Design review of a minibinder against an Araneoidea endonuclease/exonuclease/phosphatase domain-containing protein

A leucine on a surface loop is the landmark of this site on the target, an endonuclease/exonuclease/phosphatase domain-containing protein from Araneoidea. Every structure here is computed, and the binding outcomes come from scoring those modelled interfaces rather than from measurement.

Target sequence: MCILTSNLYPSTLLTLRTSLQAVAVQVHTRALVTVCCIYLPPHDVLNQQQLNNLVDQLRKPFLLLGDFNGHSSLWGSDITNSRGRQIEQFISNNCLCLLNNDEKTYFHEPTRSFHSLDLAICFPELLPLLNFTVGGFLYNSDHFPLIVSRADSGGTIQIP

Starting binder, 64 residues: NPLSDEELLEKLEGNAEAVAVLLAALKNEDLSEEARERIRAAIRQMRRLRDQVVEEWQKARAAQ

That leucine, target L74, meets R40, I43 and R47 on the binder's second helix. The first helix lays A20, L23 and K27 along the target helix spanning E88 to S92, and both binder helices reach the target patch formed by P124, E125, L127 and P128. Each round is compared with the best design so far, called the reference.

Round 1 makes V54->I in the second helix, and predicted binding is essentially unchanged. Valine rests against target L127, while isoleucine also reaches P128. The added contact brings no clear benefit, so valine stays.

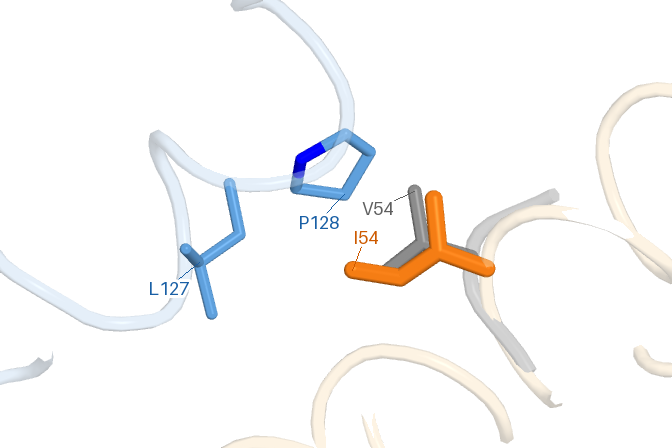
V54->I beside target L127 and P128, with the old side chain gray, the new one orange and target residues blue. Here and below, any dashes link polar atoms that lie close in one sampled model; the text follows the consensus of the predictions, so the two can differ.

Round 2 tries D5->Q, with no appreciable effect on predicted binding. The aspartate, early in the first helix, only grazes target I157. Glutamine finds no lasting partner and the pose shifts. The starting design remains the reference.

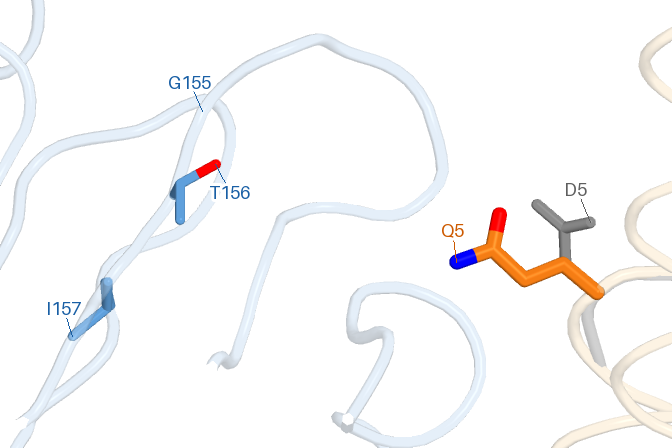
D5->Q near target G155, T156 and I157.

In round 3, K11->F gives a predicted gain and becomes the reference. Neither side chain keeps contact with the target from this first-helix position, so direct contacts do not explain the result. The pose shifts, which suggests an indirect effect on how the binder sits.

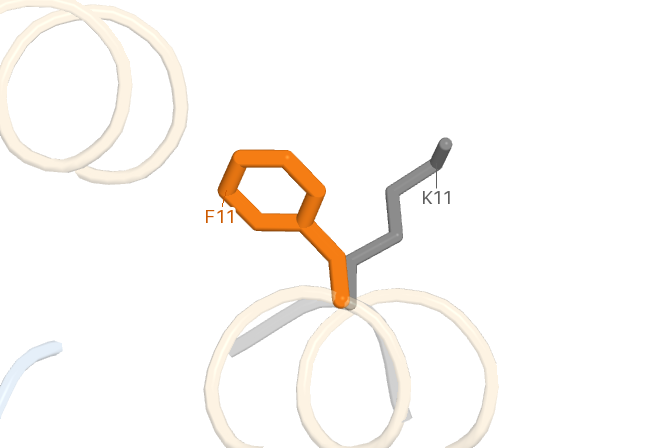
K11->F, with no target residue close enough to draw.

Round 4 combines A24->D and R47->K, and predicted binding is greatly reduced. In the reference, binder A24 brushes target S92, and binder R47 hydrogen-bonds to the backbone of target L74. The variant cannot be placed reliably and is dropped. Either the new acid or the altered hydrogen-bond donor could be responsible.

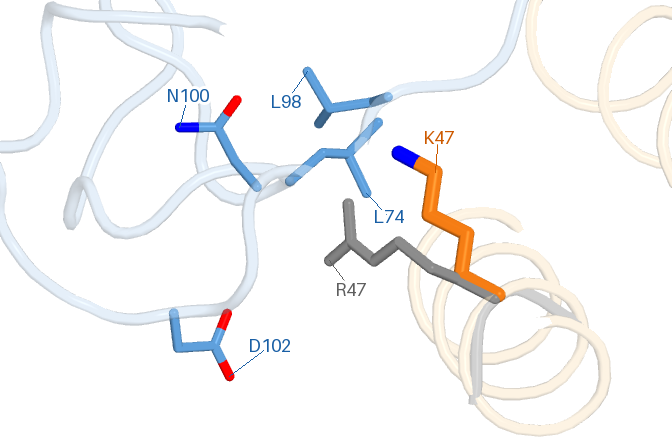
R47->K overlaid on the reference pose, near target L74, L98, N100 and D102.

Round 5 pairs A20->I with K27->E, for a large predicted loss. Binder A20 sits against target S92 and bonds to it through the backbone, while binder K27 leans on target Q89. The variant has no dependable pose. A branched residue may crowd the close approach, and the charge reversal may also contribute.

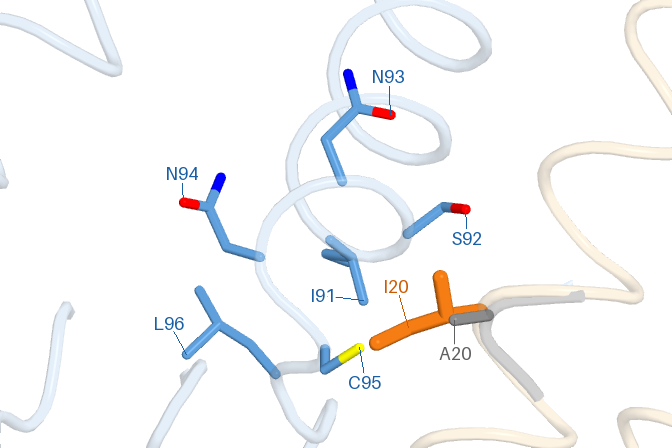
A20->I overlaid on the reference pose, near target I91 through L96.

In round 6, R47->K and R50->E are predicted to weaken binding sharply. These second-helix arginines hydrogen-bond to the target backbone at L74 and L98 respectively, and R50 also lies against target L127. No convincing placement emerges without them. Glutamate cannot donate to a backbone carbonyl as arginine does, a plausible cause that this pair does not isolate.

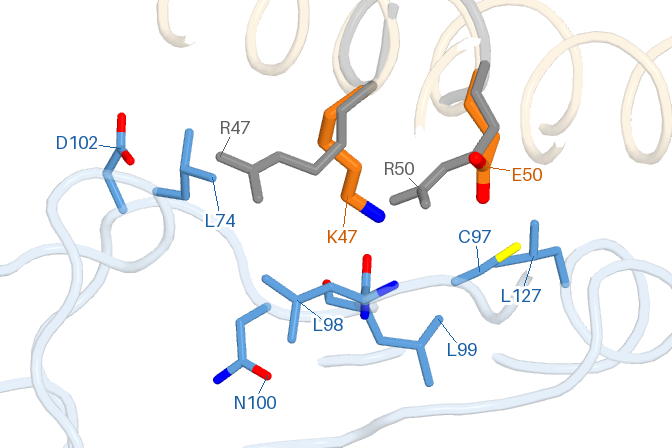
R47->K and R50->E overlaid on the reference pose, near target L74, L98, D102 and L127.

Round 7 tests A24->E alone, and the predicted loss is large. Both residues only skim target S92, so the contacts offer no explanation. Since aspartate here also accompanied a loss, an acid may be unwelcome facing the target helix that carries E88.

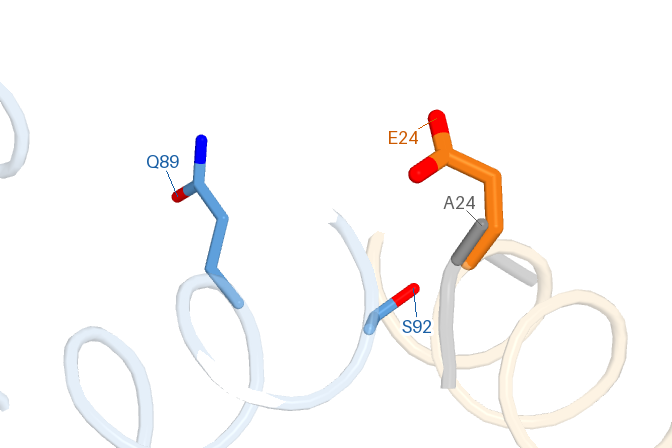
A24->E beside target Q89 and S92.

Round 8 introduces A16->K, which greatly reduces predicted binding. This first-helix alanine lightly touches target C95, C97 and P124, and with lysine the binder's position becomes uncertain. A long, charged side chain probably fits poorly among these largely nonpolar neighbours.

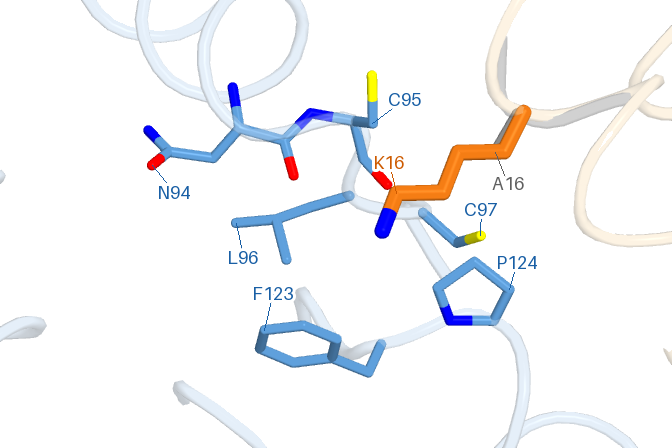
A16->K overlaid on the reference pose, near target C95, C97, F123 and P124.

Round 9 joins L23->T to R40->S, and predicted binding falls steeply. Binder L23 nestles among target E88, I91 and S92. Threonine loses I91, though it gains a backbone hydrogen bond to target Q89. Binder R40 lies against target L74, whereas serine hardly reaches S73 and L74. Binder A20 also loses its bond to target S92. Shortening both side chains seems to loosen the fit across both helices.

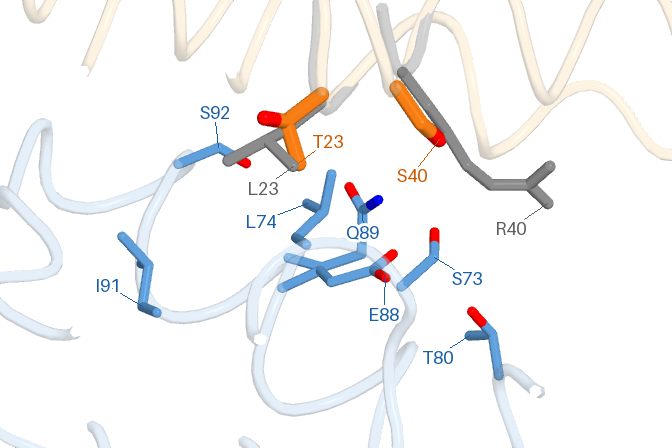
L23->T and R40->S among target S73, L74, E88, I91 and S92.

In round 10, L23->A with R47->Q produces a large predicted loss. The leucine's contacts with the target helix disappear, as does the arginine's bond to target L74. The binder adopts a different pose in which neither replacement holds the target, and the blame cannot be divided between them.

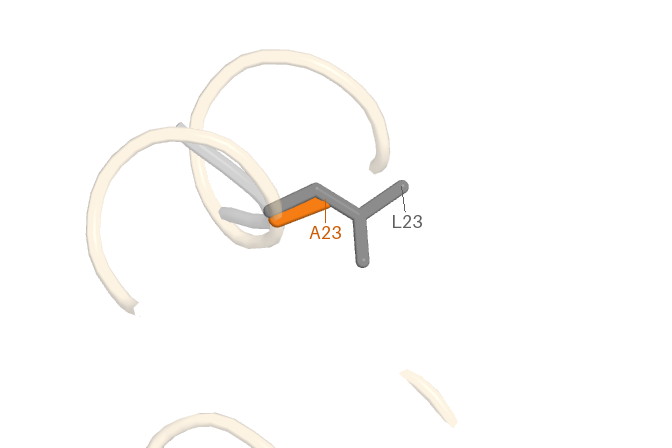
L23->A with the old binder overlaid on the new pose and no target residue within drawing range.

Round 11 makes L23->M, and predicted binding is reduced. Methionine keeps the contacts with target E88, I91 and S92 and adds L74. Leucine's compact, branched shape may suit this spot better than a flexible chain that touches more residues.

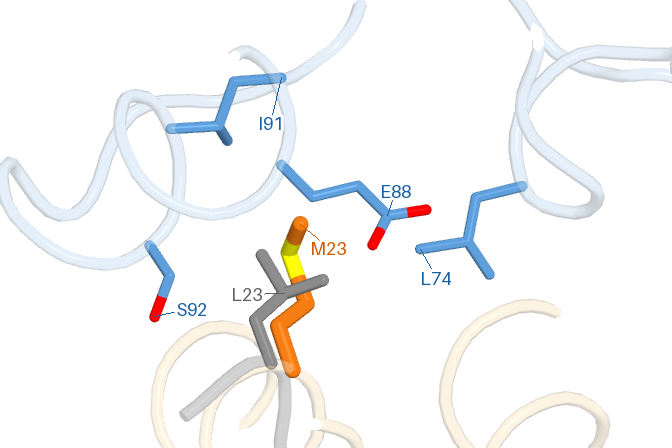
L23->M among target L74, E88, I91 and S92.

Round 12 takes K27->E by itself, which is predicted to weaken binding greatly. The lysine's contact with target Q89 is lost, and glutamate has no stable partner in the different pose that results. Repulsion from target E88 is one possibility. This mutation could account for round 5, leaving the effect of A20->I unknown.

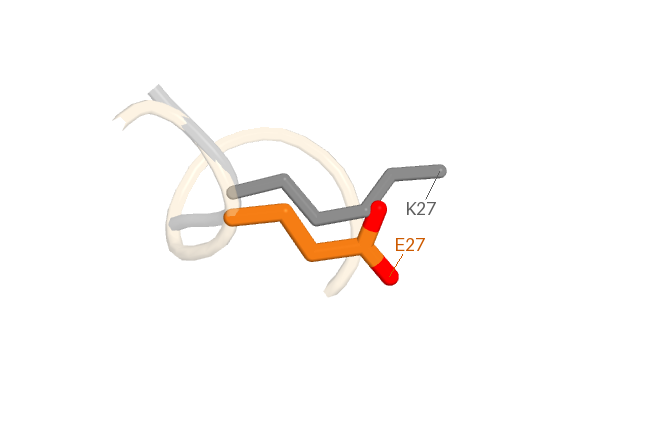
K27->E with the old binder overlaid on the new pose and no target residue near enough to show.

Round 13 applies E13->R and R61->E to the reference, still the round 3 design, and predicted binding is improved. Binder E13 only grazes target P124, whereas arginine lies against target E125 and forms a salt bridge with it. At the end of the second helix, R61 has no steady partner, but glutamate hydrogen-bonds to target T156. Replacing a like charge near E125 with an opposite one plausibly helps, though either mutation may contribute. Both are carried forward.

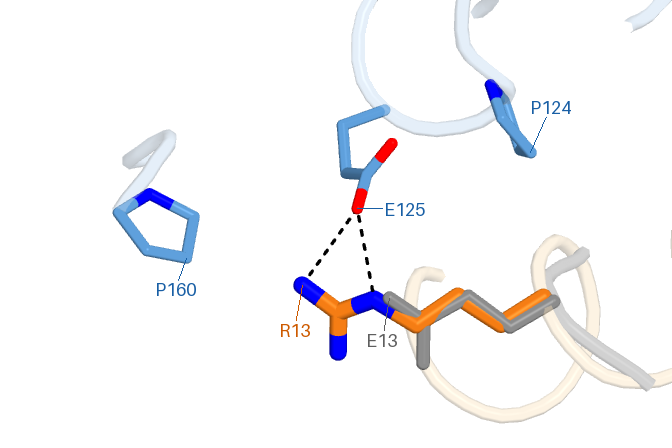
E13->R near target P124, E125 and P160.

Round 14 tries L8->F with R47->K, giving a predicted loss. Binder position 8 rests on target P128 either way. Lysine trades the arginine's contacts with target L74 and L98 for a bond to the N100 backbone. Elsewhere, binder L12 moves from target L127 to P124, and binder R40 and R44 lose their bonds to target S73, although R40 gains target T80 and a salt bridge to E88. The rearrangement appears to cost more than it returns, and neither mutation is kept.

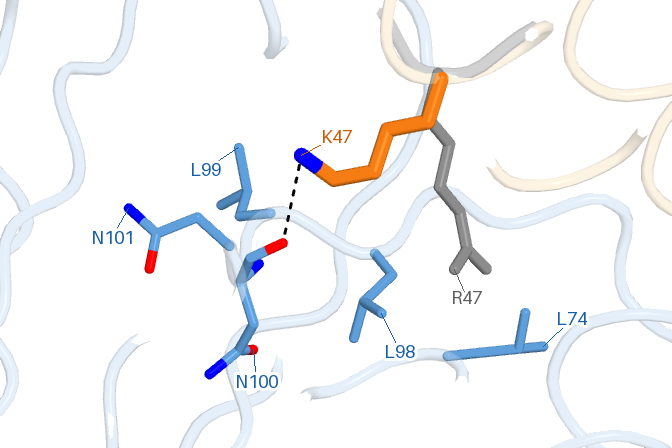
R47->K beside target L74 and L98 through N101.

In round 15, N15->H and E17->R are predicted to strengthen binding, and both enter the reference. Their own contacts from the first helix are sparse: histidine brushes target C97 where asparagine had no partner, and arginine gives up the glutamate's faint touch on target C95. Farther away, binder E37 gains a hydrogen bond to target S73, while binder R40 exchanges its S73 bond for contact with target T80 and a salt bridge to E88. Binder A20 loses contact with target C95. The benefit may be indirect and cannot be assigned to one mutation.

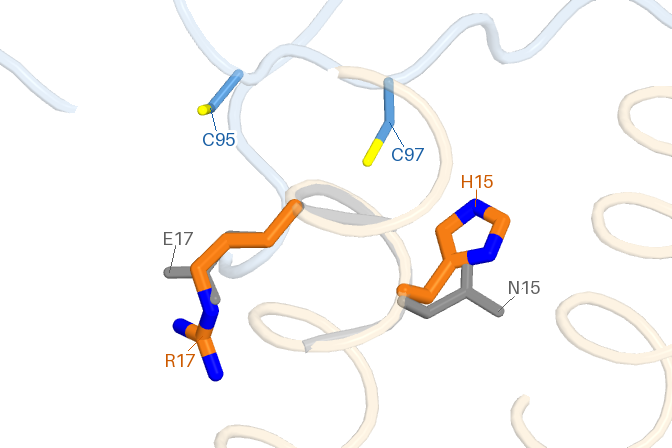
N15->H and E17->R near target C95 and C97.

Round 16 combines R13->Y and W57->F, and predicted binding is much reduced. Tyrosine loses the salt bridge to target E125, phenylalanine loses the tryptophan's contact with target P128, and neither finds a substitute. Binder A16 also comes away from target P124. Losing charge pairing and aromatic surface together probably undermines the hold on this patch.

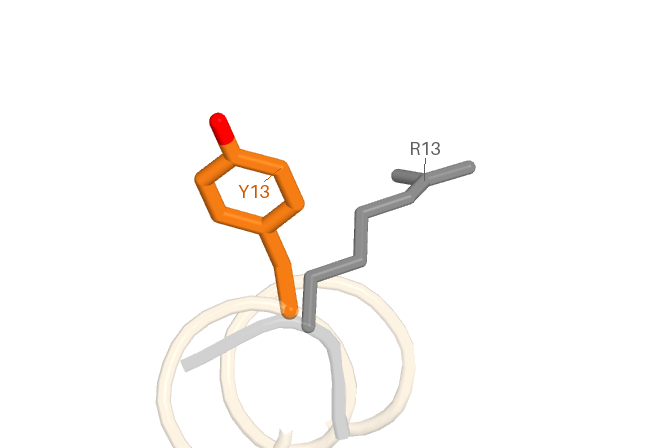
R13->Y with the old binder overlaid on the new pose and no target residue close enough to draw.

Round 17 makes R50->S and Q58->W, with a large predicted loss. The original second-helix residues hydrogen-bond to the target backbone at L98 and P128 respectively, and R50 also meets target L127. The variant yields no trustworthy pose. Serine may be too short or tryptophan too bulky.

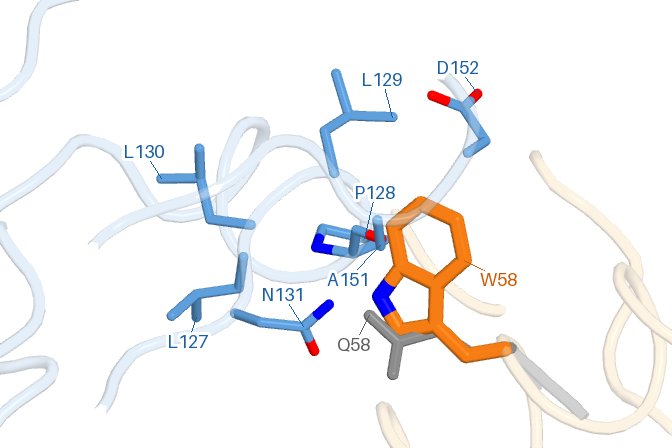
Q58->W overlaid on the reference pose, near target L127 through N131, A151 and D152.

Round 18 tests R48->H, leaving predicted binding about the same. The arginine only just reaches target D102 from the second helix, and histidine makes no persistent contact. The position appears peripheral, and the reference keeps arginine.

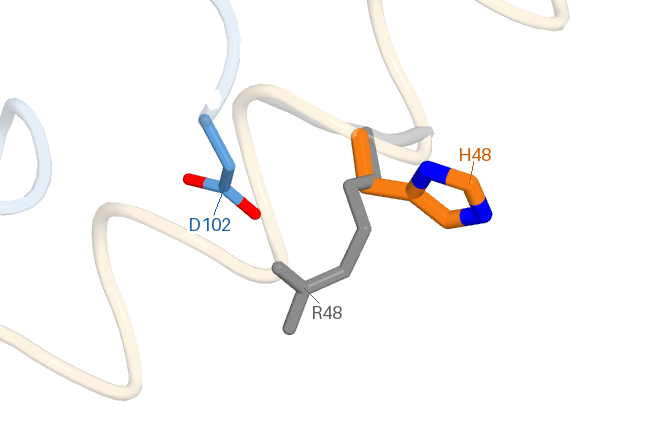
R48->H near target D102.

The best design overall comes from round 15 and carries K11->F, E13->R, N15->H, E17->R and R61->E. Its modelled interface is confident, and its predicted binding is greatly improved over the start.

Final sequence: NPLSDEELLEFLRGHARAVAVLLAALKNEDLSEEARERIRAAIRQMRRLRDQVVEEWQKAEAAQ

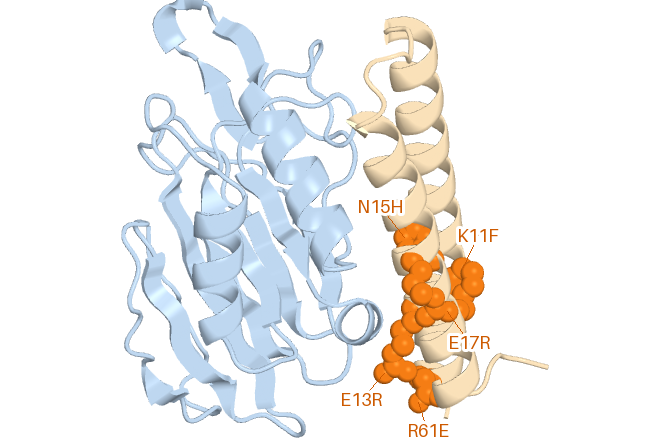
The final complex, with the target pale blue, the binder pale orange and side chains that differ from the start as orange spheres.

Along the target's E88 to S92 helix, the predictions favor a binder with leucine at 23, lysine at 27 and small residues at 20 and 24, with alanine at 16 beside target P124. Around the target's L74 and L98 loops, they favor keeping binder I43 and the arginines at 40, 44, 47 and 50. In the final model, these arginines supply hydrogen bonds to the target backbone and salt bridges to target E88 and D102. The case for them and for A20 rests on contacts and paired mutations, and I43 is untested.

At the target's P124 to P128 patch, the predictions favor a positive residue at binder position 13 opposite target E125. Around it, the binder keeps nonpolar cover from L8, L9, L12, V54 and W57, and a hydrogen bond from Q58 to the target backbone. Phenylalanine at binder position 11 is favored despite lacking a steady contact. The changes to avoid, as predicted, are acids at binder positions 24 and 27, lysine at 16, methionine at 23, and combinations that shorten L23 or replace the arginines gripping the target's loops.